The target is eukaryotic translation initiation factor 5 from Marseillevirus, possibly a single domain of it. Its binding site is made almost entirely of loops: one stretch mixes aromatic and charged side chains, and two others carry cysteines among glycines and polar residues.

Target sequence: MYVTRATPKIVAIDLDCGEDPFYRYKTRQLKIIDNGNARTFFENIKDVSKDLNILPSFLPKFLAIELGTSSGFEKGRNLWYIAGSHSTNSIHEKLSVFIRGFVLCKTCGQPELSYEAKRGKVLMSCRGCGETTYQNEHEKFCKFMVKELR

Starting design, a helical minibinder of 86 residues: NNNSEDRLSLAEIAADDELATTFYRMRKAIKALGKDPAILEEAVRSGKSSEELLASIGKKENLREFAIRLEELMRRARARRARRQQ

In silico complex, binder last:
């Protein structure tokens, strides 16, 4: 097994705020293991999910939907994956879509959201500004979230 | 220090993790109300109290909590700076 022990790279959650001297919201950079063509595994998605305050199943599922593939968890390796071989660039582009849609508050832009299943939809509440917003986009992923949040 | 009001610079605020985060949150909350977030920077530079700041942006309960917390953190930071200069 090829395991690097390098310190994980840390980046601003909102890349547009990386130059703001008051911005302290960070996440570990998502790392993939692309050793073949059957599955693309995520080395540190549990850590990234903790940093983003999301369930670890959310990001693999979102990426799978956006990339037109499936996601899963391989018990033997204790790793989340998406099916097929995918470039780092493609995954990071879709990760950026997820962050803008589900991590950053629609009203204030702070990454302080929590999630609740209500009326069959995802309600997002911001601890920073106090606003609540229903997610009206990404219907397939939102149905998945509602099921996981119950 | 009774002789002068040593205000914190924005650089000093940015150097303290809790201060920086509280400042950022208040700035975003002000913007979410449709107000100019620069009001906060000016209030800090001019040494306004939390009450004076709230008067400038309108009274909102969530802003009151942020303003009081920010003032407290700034006071603590000024006290730490004064002790280092003794």
């Amino acid at each position: 097994m090829y395991v690097t022990r390098a310190t994980p790279k840390i980046v601003a959650i909102d890349l547009d705020c990386g130059e703001d001297p008051f911005y302290r919201y960070k996440t570990r950079q998502l790392k993939i293991i692309d050793n073949g063509n059957a599955r693309t595994f995520f080395e540190n998605i549990k850590d990234v999910s903790k940093d983003l305050n999301i369930l670890p199943s959310f990001l693999p599922k979102f990426l799978a939907i956006e990339l037109g593939t499936s996601s899963g968890f391989e018990k033997g390796r204790n790793l989340w994956y998406i099916a097929g071989s995918h470039s780092t660039n493609s995954i990071h582009e879709k990760l950026s879509v997820f962050i803008r849609g589900f991590v950053l508050c629609k009203t204030c832009g702070q990454p302080e959201l929590s999630y609740e299943a209500k009326r069959g939809k995802v309600l997002m509440s911001c601890r920073g500004c106090g606003e609540t917003t229903y997610q009206n986009e990404h219907e397939k992923f939102c149905k998945f979230m509602v099921k996981e949040l119950r | 220090n009774n002789n002068s009001e040593d205000r914190l610079s924005l650089a000093e605020i940015a150097a303290d993790d809790e201060l920086a985060t509280t400042f950022y949150r208040m700035r975003k909350a002000i913007k979410a109300l449709g107000k100019d977030p620069a009001i906060l920077e000016e209030a800090v530079r001019s040494g306004k109290s939390s009450e004076e700041l709230l008067a400038s942006i309108g009274k909102k309960e969530n802003l009151r909590e942020f303003a009081i917390r920010l003032e407290e953190l700034m006071r603590r930071a000024r006290a730490r700076r004064a002790r280092r200069q003794q």

All structures and outcomes here are computed rather than measured, so the effects are plausible but unconfirmed.

In the starting model, binder residues L10, I13, A14, A20, F23 and Y24, from helices 1 and 2, gather around target F22. Salt bridges border this cluster, joining binder D17 to target R24, binder R25 to target E112, and binder R27 to target D20. Further along helix 2, binder K28 lies against target C108 and Q110. Each variant makes one substitution in the binder and is compared with the incumbent, the best design so far.

R27→K comes out behind in the prediction. The arginine forms a salt bridge with target D20, and with lysine the binder has no reliable placement. Since the positive charge is preserved, the position probably depends on arginine's reach or on its flat guanidinium group, which pairs well with a carboxylate.

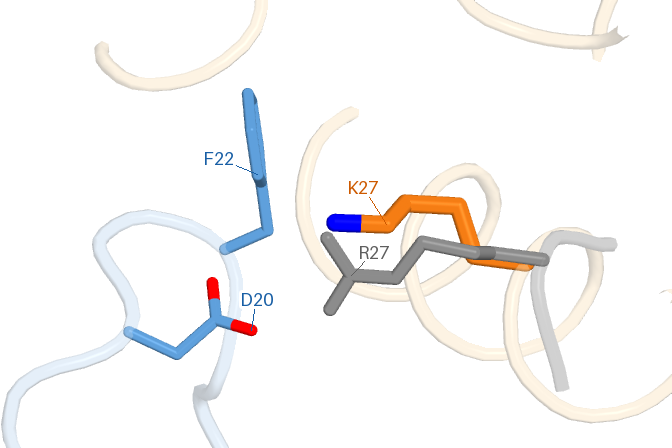
R27→K beside target D20 and F22, with the old side chain in gray, the new one in orange and target residues in blue. Only one of the repeated predictions is pictured each time, with dashes for its possible hydrogen bonds; some don't hold up in repeat predictions, and the text doesn't count them.

K35→V also falls behind the incumbent. Binder K35 sits in a loop and makes no consistent contact with the target, yet the modelled complex becomes uncertain with valine there. The contacts do not explain this result.

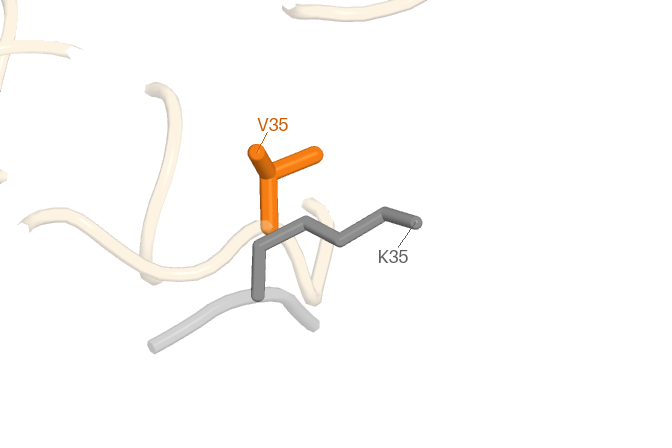
K35→V, with no target residue near enough to draw.

With I13→R, the design comes out behind. The isoleucine, in helix 1, rests against target F22, whereas the arginine variant settles into no dependable arrangement. A long, charged side chain is probably a poor replacement for a compact hydrophobic one in the cluster around that ring.

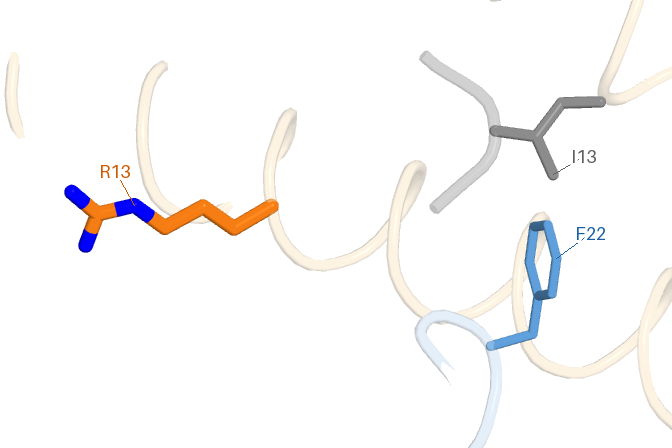
I13→R and target F22, with the variant laid onto the earlier design's pose.

The prediction puts R27→A behind. Alanine has neither the length nor the charge to keep the salt bridge with target D20, and the binder's position becomes doubtful. Together with the lysine result, this suggests that the arginine helps hold the binder in place.

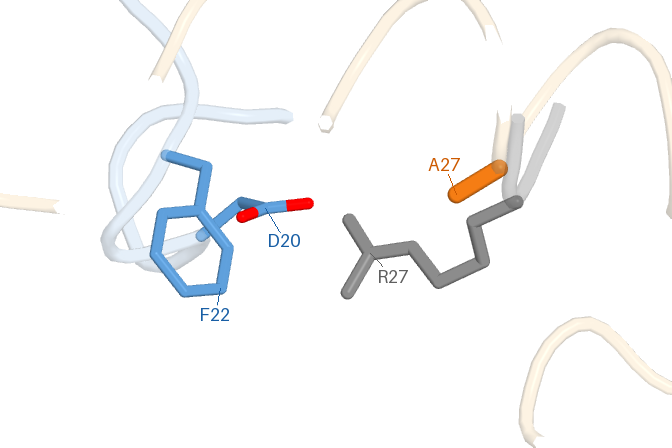
R27→A, shown with target D20 and F22.

R27→Y comes out far behind. The salt bridge with target D20 is again given up, and no trustworthy complex emerges. Tyrosine fares worse than lysine or alanine, perhaps because it both removes the charge and puts a rigid ring close to target F22.

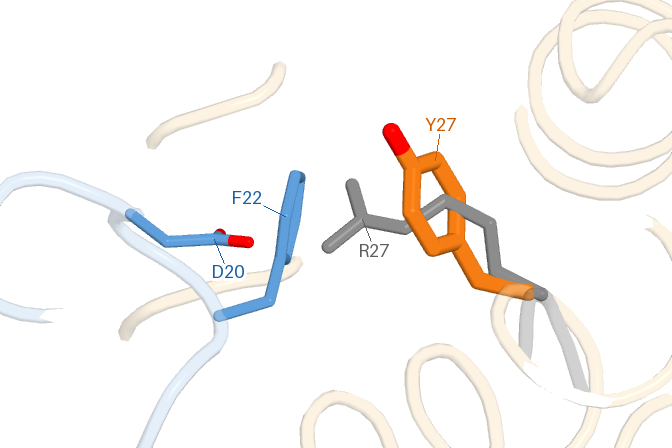
R27→Y near target D20 and F22, with the variant superimposed on the earlier design's pose.

Y24→F lands behind in the prediction. Binder Y24, in helix 2, nestles among target F22, Y23, Y25 and Q110. Phenylalanine keeps the ring and drops only the hydroxyl, but that is enough to leave the docking uncertain. The hydroxyl may suit the partly polar surroundings, although no specific hydrogen bond is assigned to it.

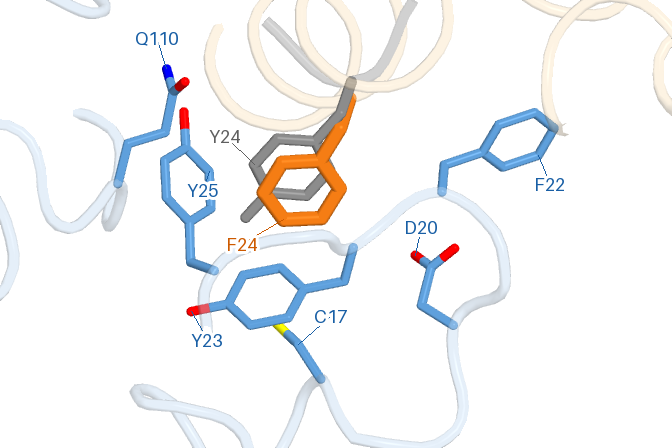
Y24→F among target C17, D20, F22, Y23, Y25 and Q110.

N62→D comes out about level with the incumbent and is not kept. The asparagine, in helix 5, only grazes target C129, and the aspartate has no lasting contact. In this design the position appears peripheral enough to accept a negative charge.

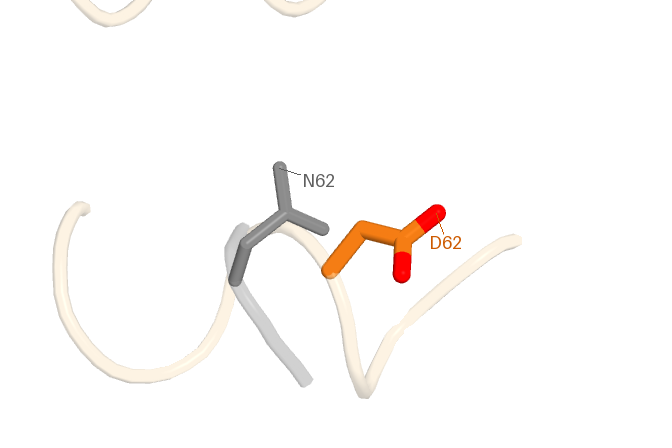
N62→D, with the old binder laid onto the new pose and no target residue close enough to draw.

A14→V ends up behind. The alanine fits against target P21 and F22 while its backbone hydrogen-bonds to target R24. With valine, the model cannot place the binder with confidence. A likely reason is that helix 1 approaches the target loop too closely for a branched side chain, and valine is also less favorable in a helix.

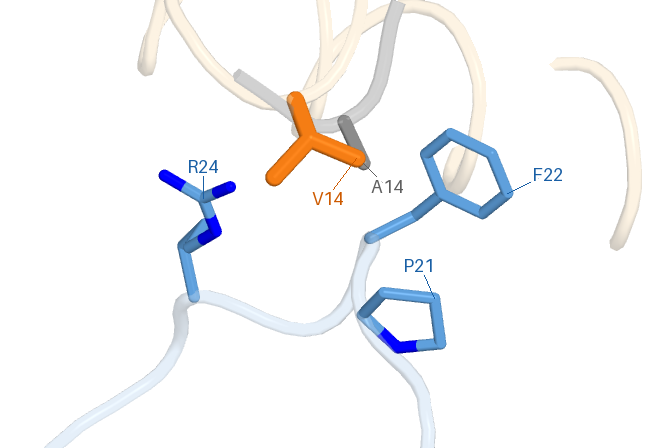
A14→V next to target P21, F22 and R24.

Y24→N puts the design far behind in the prediction. The ring that meets target F22, Y23, Y25 and Q110 is gone, and the complex is poorly defined. The setback is larger than with phenylalanine, which suggests that the aromatic surface matters in its own right and that a small polar group cannot stand in for tyrosine.

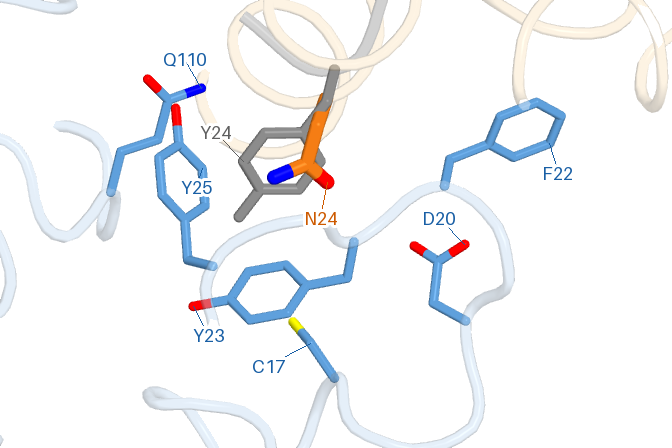
Y24→N, surrounded by target C17, D20, F22, Y23, Y25 and Q110.

T21→H comes out far ahead and becomes the incumbent. The threonine, in helix 2, only brushes target F22, R24 and Y25, whereas histidine lies against target R24 and Y25. Elsewhere, binder R25 gains packing with target Y25, and binder A32 meets target C129. The flat, polar imidazole is a good partner for arginine and tyrosine side chains. It probably fills space that threonine leaves open, seating the rest of the helix more closely.

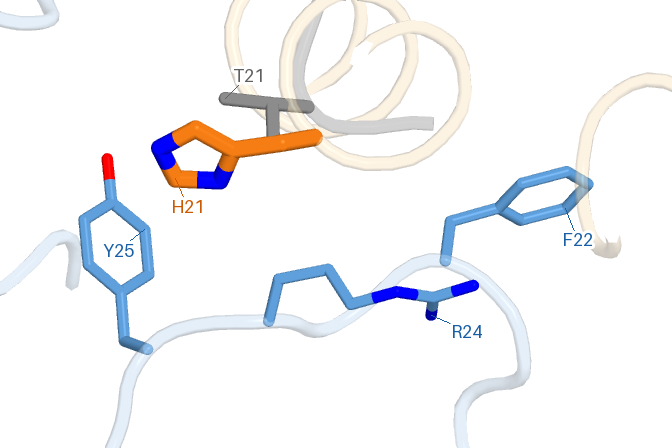
T21→H with target F22, R24 and Y25.

A29→S, made on the design carrying H21, finishes roughly level. The alanine has only glancing contact with target Q110 and G128. Serine hydrogen-bonds to target Q110 and the backbone of target G128 and touches target C129, while the backbone of binder R25 gains a hydrogen bond to target Q110. These additions bring no clear predicted benefit, possibly because they only repay the cost of taking polar groups out of water. Alanine stays.

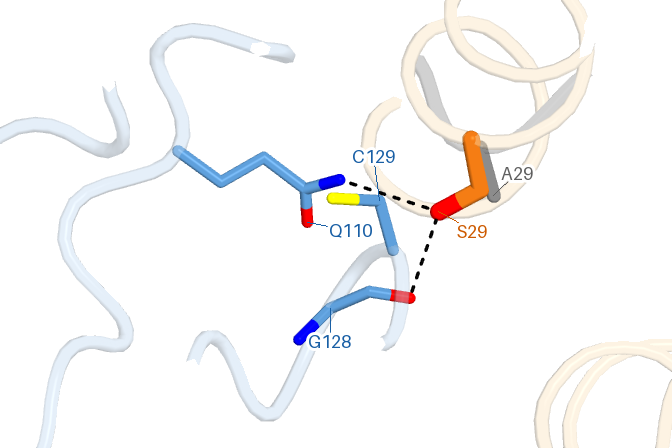
A29→S facing target Q110, G128 and C129.

K60→R drops behind in the prediction. From a binder loop, the incumbent's lysine hydrogen-bonds to the backbone of target C129 and forms a salt bridge with target E131. Arginine holds neither interaction, and binder A14 also loses its contact with target P21. The compact tip of lysine seems to fit here in a way that the broader guanidinium does not, so equal charge again proves insufficient in the model.

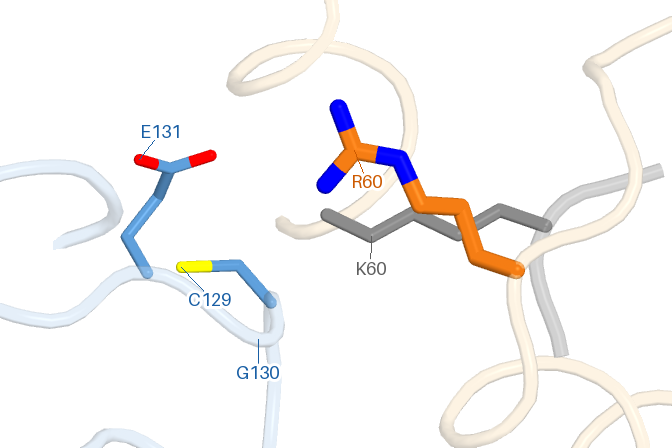
K60→R alongside target C129, G130 and E131.

With K28→Q, the design comes out ahead, and the substitution is carried forward with H21. Both side chains hydrogen-bond to the backbone of target C108 and lie against target Q110, though glutamine gives up lysine's packing with target C108. The gain appears nearby, where binder R25 now hydrogen-bonds to target Q110 through both side chain and backbone. A shorter, neutral neighbor may let that arginine settle against the target with less charge repulsion.

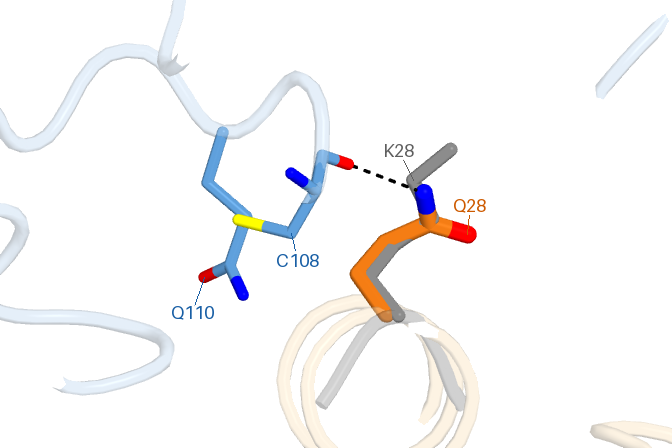
K28→Q beside target C108 and Q110.

A20→D falls far behind the new incumbent. The alanine is tucked against target F22 and R24, and the aspartate variant has no convincing bound arrangement. Although target R24 offers an opposite charge, the position is probably too tight and too hydrophobic for a carboxylate, and binder D17 already pairs with that arginine.

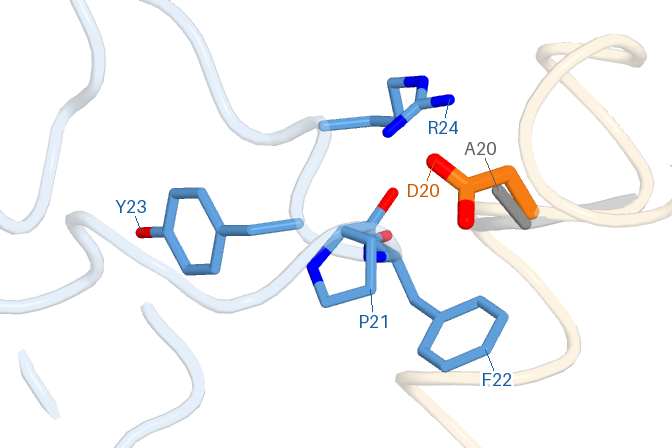
A20→D with target P21, F22, Y23 and R24, the variant overlaid on the earlier design's pose.

The prediction places R25→M behind. The arginine lies along target Y25 and Q110, hydrogen-bonds to both, and forms a salt bridge with target E112. Methionine retains only the packing and backbone hydrogen bond with target Q110. Other contacts shift as well: binder A32 reaches target C108, binder N62 moves its hydrogen bond from the backbone of target G128 to that of C129, and binder D17 loses packing with target R24. Methionine apparently mimics arginine's flexible stem but cannot replace its charged tip.

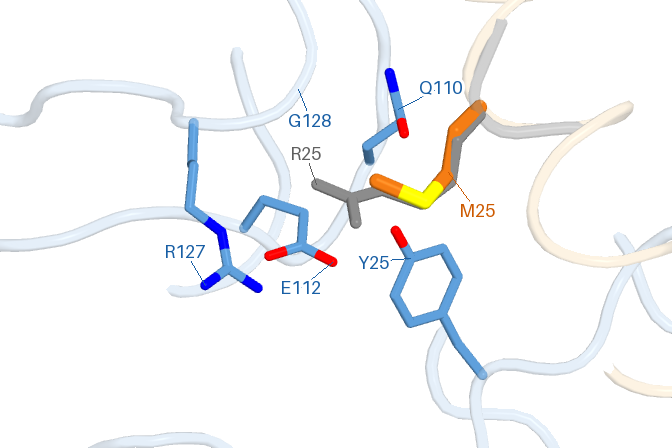
R25→M among target Y25, Q110, E112, R127 and G128.

R25→L comes out far behind. In place of arginine's polar network, leucine makes only faint contact with target Y25 and Q110. Binder Q28 also loses its hold on target C108 and Q110, and binder A32 parts from target C129. Shorter than methionine and branched, leucine probably cannot supply even the stem contact, which would loosen this stretch of helix 2.

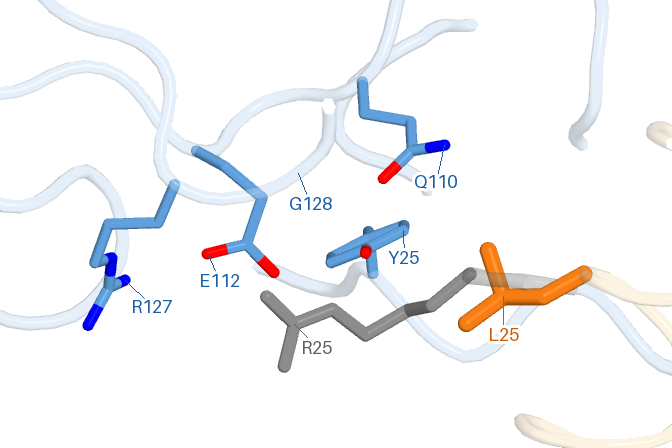
R25→L, shown with target Y25, Q110, E112, R127 and G128.

The best design overall is T21→H + K28→Q, which comes out far ahead of the starting design in the prediction and has a confidently modelled interface.

Final sequence: NNNSEDRLSLAEIAADDELAHTFYRMRQAIKALGKDPAILEEAVRSGKSSEELLASIGKKENLREFAIRLEELMRRARARRARRQQ

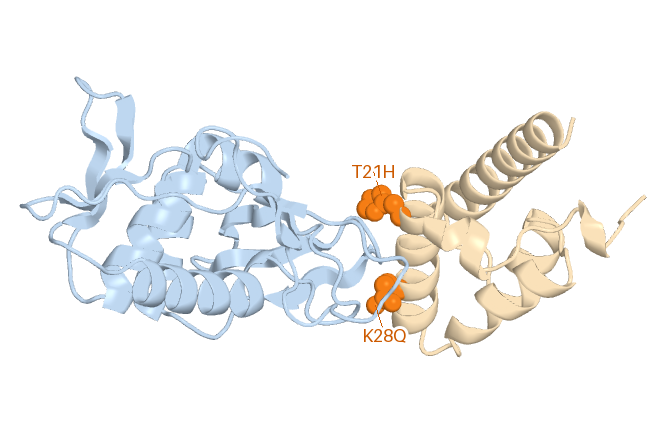
The whole final complex, with the target in pale blue, the binder in pale orange and the side chains of T21→H + K28→Q as orange spheres.

The predictions favor a binder that encloses target F22 in a close-fitting hydrophobic cluster. Binder L10, I13 and F23 line it, although L10 and F23 are untested. Alanine is preferred over valine at binder position 14 and over aspartate at 20, suggesting a need for small side chains. Position 24 favors tyrosine, with both its ring and its hydroxyl. The largest predicted gain comes from histidine at 21, set against target R24 and Y25.

Around that core, the predictions favor polar side chains of particular shapes. Arginine suits binder position 27, opposite target D20, and position 25, where it links target Y25, Q110 and E112. Neutral glutamine suits position 28, beside target C108 and Q110, and lysine suits position 60, reaching the backbone of target C129. Binder A32 and N62 complete this edge at target C129 and G128.

The changes to avoid are new charges near target F22, nonpolar replacements for the interface arginines, and valine at binder position 35, even though that position lacks a stable target contact. Lysine and arginine should not be treated as interchangeable, and extra modelled hydrogen bonds, such as those from serine at binder position 29, do not by themselves put a design ahead.